Researcher: The target is a bacterial putative ATP-dependent zinc protease domain-containing protein.

Target sequence: MEVIGYIERVDLPGLELFALDAKIDTGADSCSMHCDDIEVEGENVIFTLHDEVHPAYHGKRLTLPIYKVKNVKSSNGSIEERIFVKSMVKLGCKTYEAEISLTNRENMKYPMLIGRRFLSHHYLIDVSHKYITKDK

Starting minibinder: GESEFEKLQKAFDEYYEKNRDKIEEAYRLVGEFRRVKREDPKSPKLEEIRKKYFKLPEERQKDLQELIKKMIELKRKAAKAQ

Modelled complex:
């Protein structure tokens, strides 16, 4: 299993994203990604990766098939619907498909969170270091 | 036979071998951008770095679009096989 830091840079080539900062988040079940202007059109979701969020965000409006819609209970007890897409994520030496919820969180320090389902059986986390895979 | 995942992984590996220097430069530029922004969030260098990041050679952008097309087609074939 490959060793990664608690913060890494990842690629999502299917979304034209390279060197995107991601928090490795063992408290999260699934991956999530910040985006804006989320709209549903039929079986697709349309969203924007605004360039002010991260230098790798290109400002383009993207369309992806919806993988699933899941209700998530927030900390205040309210139920929120979250739309999931699938995209290939390169982290370190390997590329795996990730289930990624789309969310609009302006106060996120890192635009992407990598959750346990993506990490499981593939990675060990060195909580003392960050960005240890980018020199490959 | 070869699974959809294995075909996608091979396509990614091929893309990365061909475009490794530009992808490594992308990582360098993002790191530089983040360091400059920490020191001065309004630095004019930030726009210059972003311009370099988005001026990757068009041939490598063509390779990326070909990879995206392959991913879409492979996913469509997998969905029809279900």
């Amino acid at each position: 299993m490959e060793v990664i830091g608690y913060i890494e840079r990842v690629d999502l080539p299917g979304l034209e994203l390279f060197a995107l900062d991601a928090k490795i988040d063992t408290g999260a079940d699934s991956c999530s990604m910040h985006c804006d202007d989320i709209e549903v059109e039929g079986e697709n979701v349309i969203f924007t990766l605004h360039d002010e969020v991260h230098p790798a965000y290109h400002g383009k409006r993207l369309t992806l098939p919806i993988y699933k819609v899941k209700n998530v209970k927030s900390s205040n007890g309210s139920i929120e619907e979250r739309i999931f897409v699938k995209s290939m994520v390169k982290l370190g030496c390997k590329t795996y498909e990730a289930e990624i919820s789309l969310t609009n969180r302006e106060n996120m320090k890192y635009p992407m969170l990598i959750g346990r389902r993506f990490l499981s059986h593939h990675y060990l986390i060195d909580v003392s270091h960050k960005y240890i895979t980018k020199d490959k | 036979g070869e699974s959809e995942f294995e075909k996608l992984q091979k396509a990614f590996d091929e893309y990365y071998e061909k475009n490794r220097d530009k992808i490594e430069e992308a990582y360098r530029l993002v790191g530089e951008f983040r360091r400059v922004k920490r020191e001065d969030p309004k630095s004019p260098k930030l726009e210059e770095i972003r311009k370099k990041y988005f001026k990757l050679p068009e041939e490598r952008q063509k390779d990326l679009q070909e990879l995206i097309k392959k991913m879409i087609e492979l996913k469509r074939k997998a969905a029809k096989a279900q």

Modeller: Every structure and outcome here is a computed prediction, with no binding measured.

Researcher: In the first trial, how does K37M alter the interaction? Binder Lys37, on helix 1, only grazes target Glu52.

Modeller: The predicted interaction is diminished. Met37 settles against target Val53, but binder Tyr27 loses a hydrogen bond to the target's Arg9 backbone, which may offset that gain.

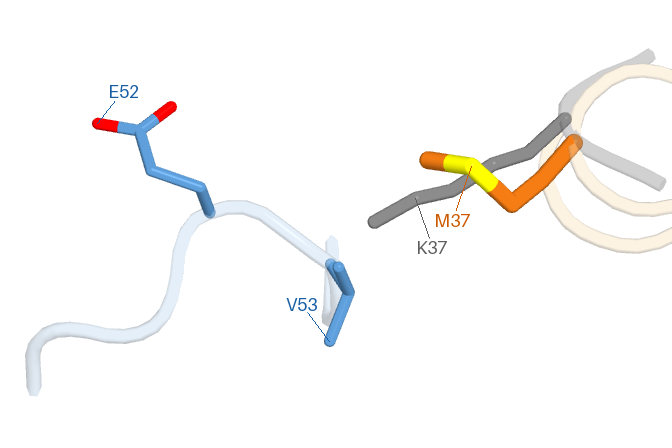
K37M near target Glu52 and Val53, with the old side chain gray, the new one orange and target residues blue. These views use one predicted model apiece and draw its polar contacts as dashes; the text counts only contacts that most of the models share.

Researcher: What happens with A26R+R50Q? Binder Ala26 brushes target Phe18 and Ala19, while Arg50, on helix 2, hydrogen-bonds to the target's Pro55 backbone.

Modeller: Predicted binding decreases. Arg26 reaches target Phe18, but the shorter Gln50 gives up the bond, and binder Tyr27 again loses its Arg9 bond. Either swap could be responsible.

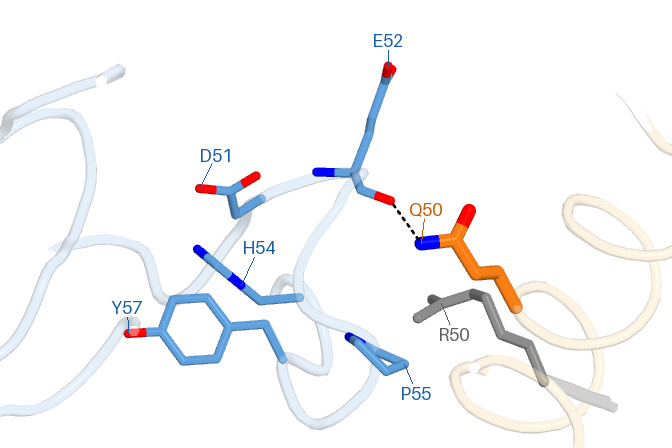
R50Q near target Asp51, His54 and Pro55.

Researcher: Is G31A+K75G stronger or weaker? Binder Gly31 skims target Arg9, and Lys75 forms a salt bridge with target Glu97.

Modeller: Stronger, as modelled, so this becomes the current lead. Ala31 still only skims Arg9, and Gly75 grazes target Pro65. The salt bridge goes, while binder Phe5, Gln9 and Tyr16 gain contact with target Glu97, Met88 and Pro13, respectively. Alanine may steady helix 1, or removing lysine may let it resettle; the effects aren't separated.

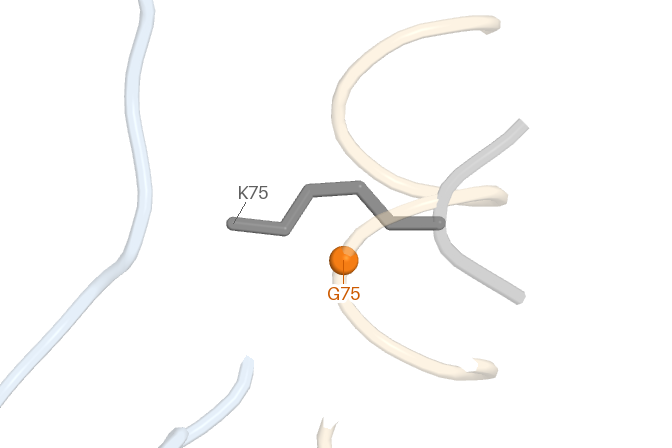
K75G, with the old binder laid onto the new pose and no target residue near enough to draw.

Researcher: True or false: F5N+F12W favors binding over the current lead. Binder Phe5 rests on target Glu97, and Phe12 on target Pro13 and Met88.

Modeller: False; it is predicted to disfavor binding. Asn5 hardly reaches Glu97. Trp12 spreads further and hydrogen-bonds to target Thr95, but binder Gln9 and Tyr16 lose packing. Crowding at 12 or lost bulk at 5 could explain it.

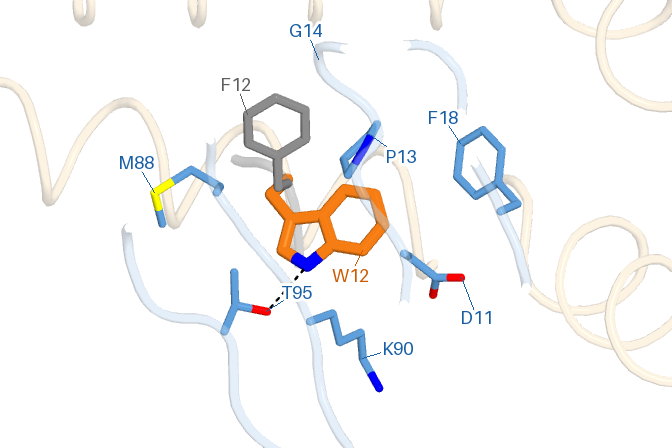
F12W among target Asp11, Pro13, Phe18, Met88 and Thr95.

Researcher: How does I68M alter the interaction? Binder Ile68 lies against target Gly14 and Glu16.

Modeller: The modelled interaction is diminished. Met68 keeps both partners, but binder Gln61 and Gln65 lose hydrogen bonds to Glu16. Branched isoleucine perhaps seats helix 2 better than flexible methionine.

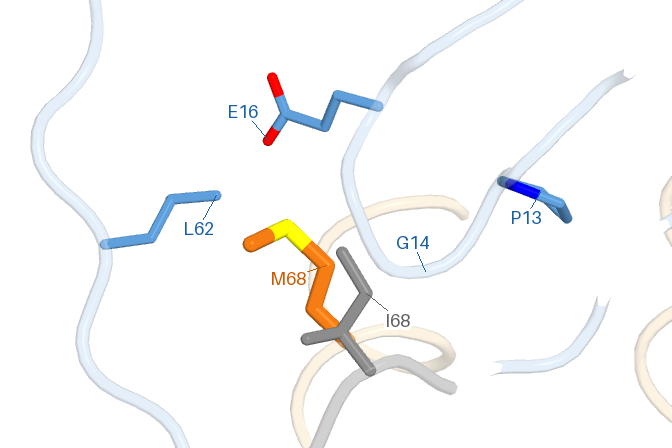
I68M beside target Pro13, Gly14 and Glu16.

Researcher: What happens with F5H+R20Y? Binder Phe5 leans on target Glu97, and Arg20 just reaches target Lys136.

Modeller: Predicted binding drops sharply. No reliable pose emerges, so contacts can't explain the drop or assign it to either swap.

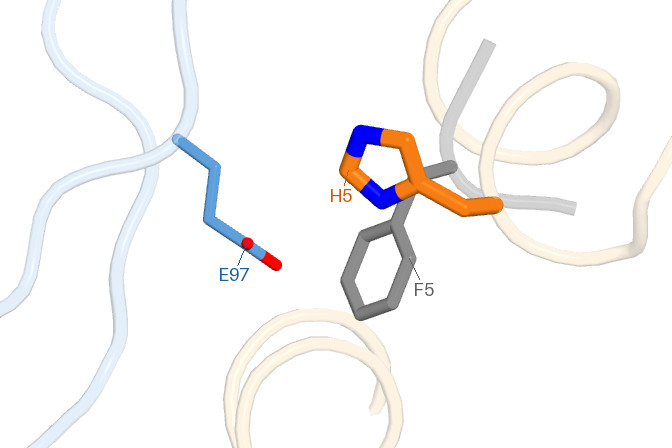
F5H near target Glu97, with the variant laid onto the earlier pose.

Researcher: Is D13Y stronger or weaker? Binder Asp13 lightly touches target Thr95.

Modeller: Much weaker in the prediction, with no dependable placement. A bulky ring may fit poorly here, or the lost charge may matter.

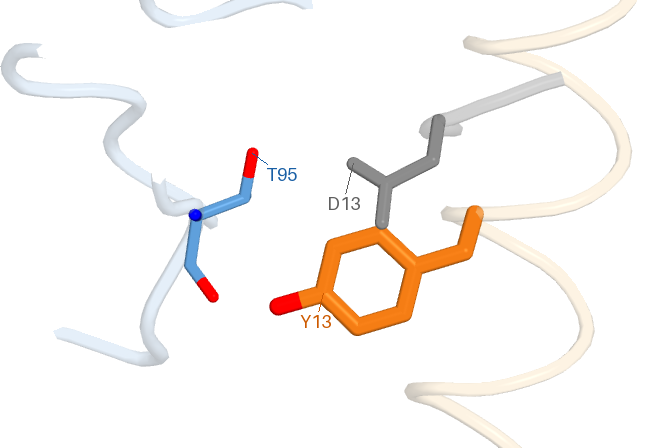
D13Y near target Thr95, with the variant laid onto the earlier pose.

Researcher: True or false: D13E+L64V favors binding. Binder Asp13 grazes target Thr95, and Leu64 sits against target Pro13 and Phe18.

Modeller: False; it is predicted to disfavor binding heavily, and the pose is uncertain. Glutamate keeps the charge, so length could matter at 13, but valine's shorter reach and poorer fit in helices could equally be the cause.

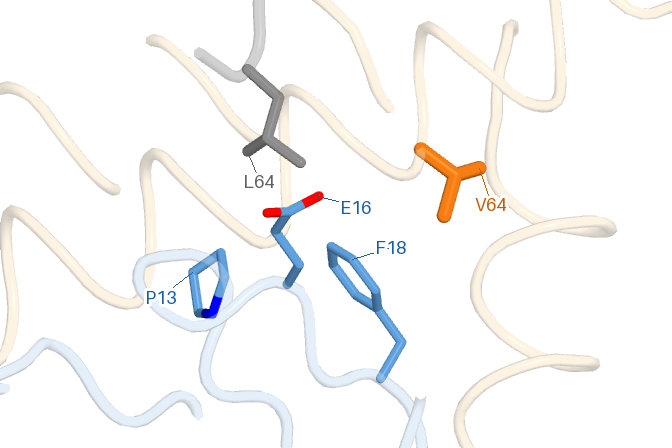
L64V near target Pro13, Glu16 and Phe18, with the variant laid onto the earlier pose.

Researcher: How does Y27F alter the interaction? Binder Tyr27 covers target Arg9, Asp11 and Ala19, hydrogen-bonding to Asp11 and the Arg9 backbone.

Modeller: The predicted interaction is greatly diminished. Phe27 covers the same residues but makes neither bond. Only the hydroxyl is removed, which suggests that it anchors the binder to this target strand.

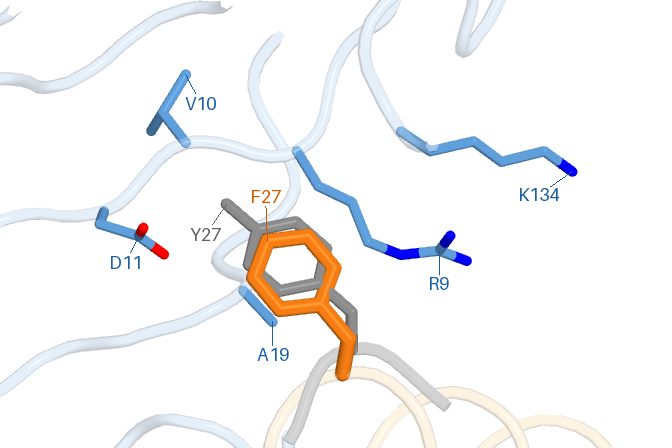
Y27F beside target Arg9, Asp11 and Ala19.

Researcher: What happens with P57Q? Binder Pro57, in helix 2, has no lasting target contact.

Modeller: Predicted binding increases, and this becomes the current lead. Gln57 lies against target Glu16 and hydrogen-bonds to its backbone, while binder Gln9 gains a bond to the target's Glu97 backbone. Glutamine's amide probably helps, and removing proline may relax the helix. Binder Tyr27 loses its Arg9 bond but keeps the one to Asp11, so the former seems dispensable.

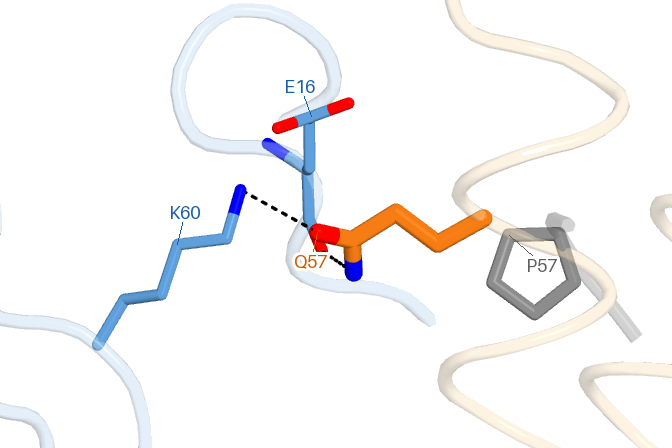
P57Q near target Glu16 and Lys60.

Researcher: Is R60L stronger or weaker? Binder Arg60 rests on target Phe18.

Modeller: Neither; the predictions are about equal, so the current lead stays. Leu60 also rests on Phe18, suggesting that hydrocarbon contact matters more here than charge.

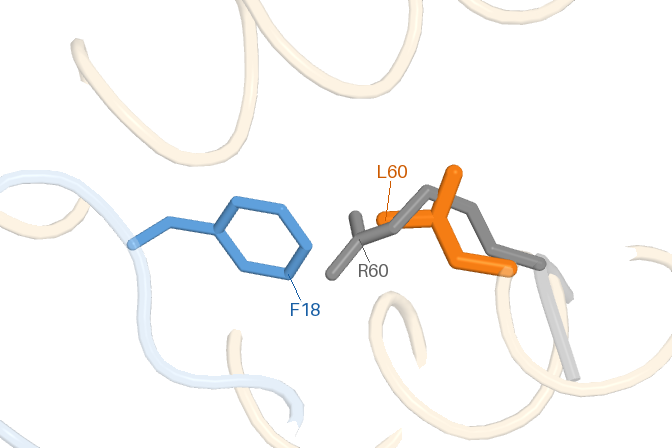
R60L beside target Phe18.

Researcher: True or false: F5W+R50H favors binding. Binder Phe5 touches target Glu97, and Arg50 lies on target Pro55, bonding to its backbone.

Modeller: False; predicted binding is essentially unaffected, and neither swap is kept. His50 preserves both Pro55 contacts. Trp5 adds packing on target Lys86 and Met88 and a bond to Glu97, but binder Gln9, Phe12 and Asp13 lose contacts, perhaps cancelling the gain.

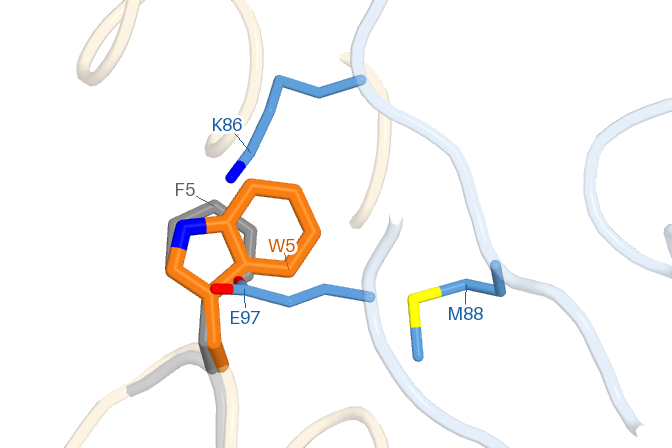
F5W among target Lys86, Met88 and Glu97.

Researcher: How does L8R+V30L alter the interaction? Binder Leu8 meets target Met88, and Val30 fits against target Ala19, His54 and Pro55.

Modeller: The predicted interaction is diminished. Arg8 still meets Met88, Leu30 trades His54 for target Ala56, and the binder shifts, rearranging the contacts of its Phe5 and Gln9. Either larger side chain might displace helix 1.

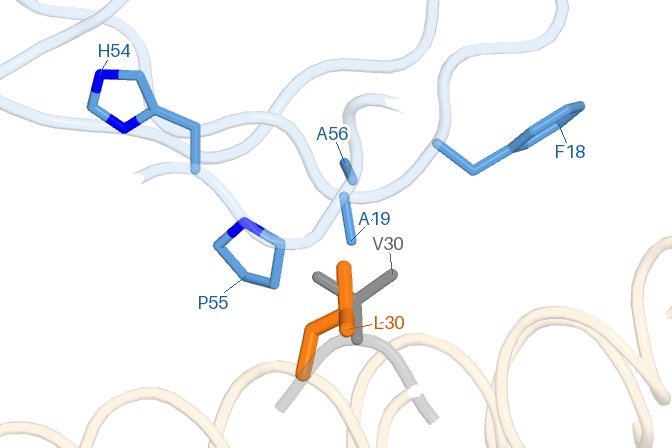
V30L near target Ala19, His54, Pro55 and Ala56.

Researcher: What happens with A78P+A79P? Both binder alanines, late in helix 2, touch target Tyr67, and Ala78 also meets target Lys86.

Modeller: Predicted binding decreases. Neither proline holds contact with the target. Proline cannot donate a backbone hydrogen bond, so the pair probably distorts the helix end.

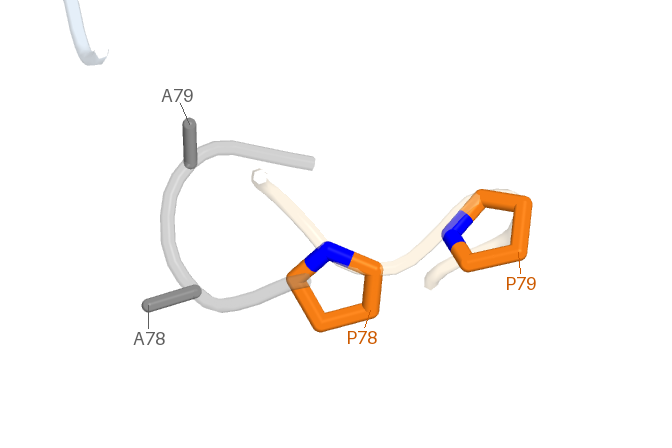
A78P+A79P, with the old binder laid onto the new pose and no target residue near enough to draw.

Researcher: Is R76K stronger or weaker? Binder Arg76 lies against target Pro65.

Modeller: Neither; about equal as modelled, and it isn't kept. Lys76 holds that contact, presumably because it offers a similar hydrocarbon stem.

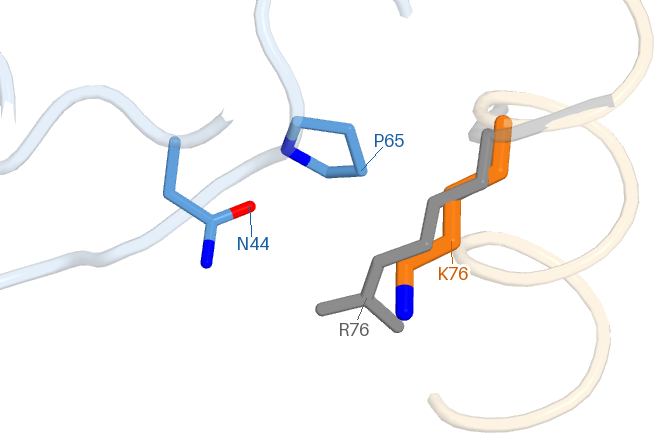
R76K near target Asn44 and Pro65.

Researcher: True or false: R38T+F54N favors binding. Binder Arg38 makes no consistent contact, and Phe54 touches target Ala56.

Modeller: False; predicted binding hardly changes, so the current lead stays. Neither new residue engages the target, suggesting that the Ala56 contact contributes little.

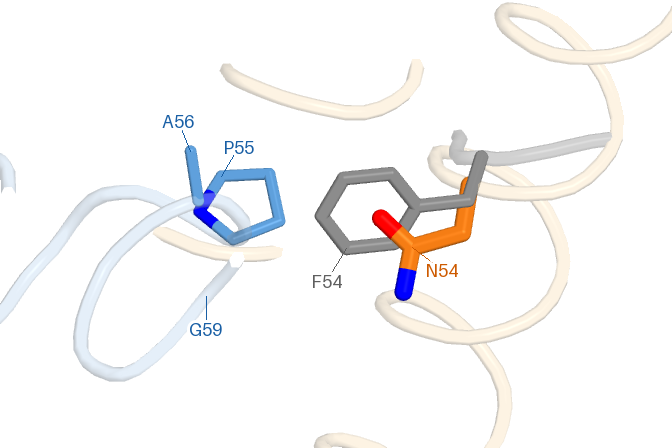
F54N near target Pro55, Ala56 and Gly59.

Researcher: How does Y27L+F33R alter the interaction? Binder Tyr27 covers target Arg9, Asp11 and Ala19 and bonds to Asp11; Phe33 lies on target Val53, His54 and Pro55.

Modeller: The predicted interaction is greatly diminished, with no trustworthy pose. Leucine lacks the hydroxyl, as phenylalanine did, which may be enough. Arginine could also suit the largely nonpolar loop patch poorly, but its effect isn't isolated.

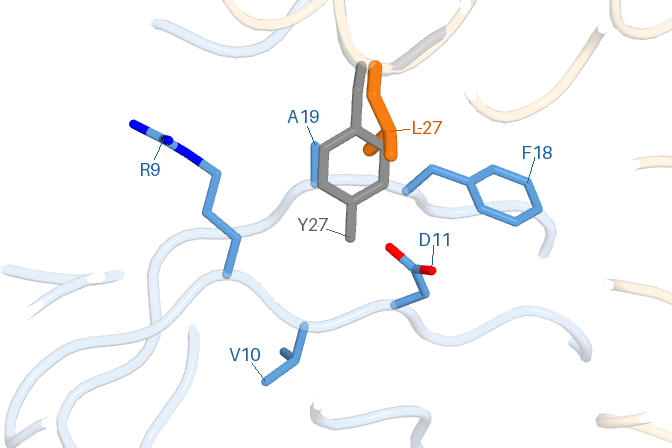
Y27L near target Arg9, Asp11 and Ala19, with the variant laid onto the earlier pose.

Researcher: Which design is best overall?

Modeller: The one carrying G31A+K75G+P57Q. It is predicted to bind far better than the start, with a confidently modelled interface.

Final sequence: GESEFEKLQKAFDEYYEKNRDKIEEAYRLVAEFRRVKREDPKSPKLEEIRKKYFKLQEERQKDLQELIKKMIELGRKAAKAQ

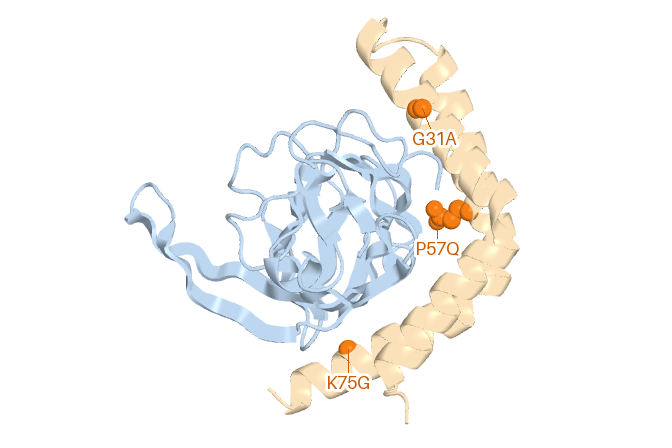
The final complex, with the target pale blue, the binder pale orange and side chains that differ from the start as orange spheres.

Researcher: What does this target want from a binder?

Modeller: The predictions favor hydrogen bonds to its strands, surrounded by closely fitted packing. The clearest cases are binder Tyr27, whose hydroxyl meets target Asp11, and Gln57, which reaches the target's Glu16 backbone. Binder Tyr16 also bonds to Asp11, and Gln9 to the target's Glu97 backbone, though neither is tested alone.

For packing, they favor branched Ile68 against target Gly14 and Glu16. Evidence from paired swaps supports binder Phe12 at target Pro13 and Met88, Val30 and Phe33 at the target's Pro55 loop, a large aromatic at binder position 5, and a side chain at 50 that bonds to the Pro55 backbone. Small residues at binder positions 31 and 75 work together, while 38, 54, 60 and 76 tolerate the swaps tried.

They disfavor removing the binder's Tyr27 hydroxyl, putting methionine at 37 or 68, and placing prolines where helix 2 meets target Tyr67. Binder Asp13, which bonds to target Thr95 in the final model, is best left small. Extra contacts alone do not promise better predicted binding, since a larger side chain can cost its neighbours theirs.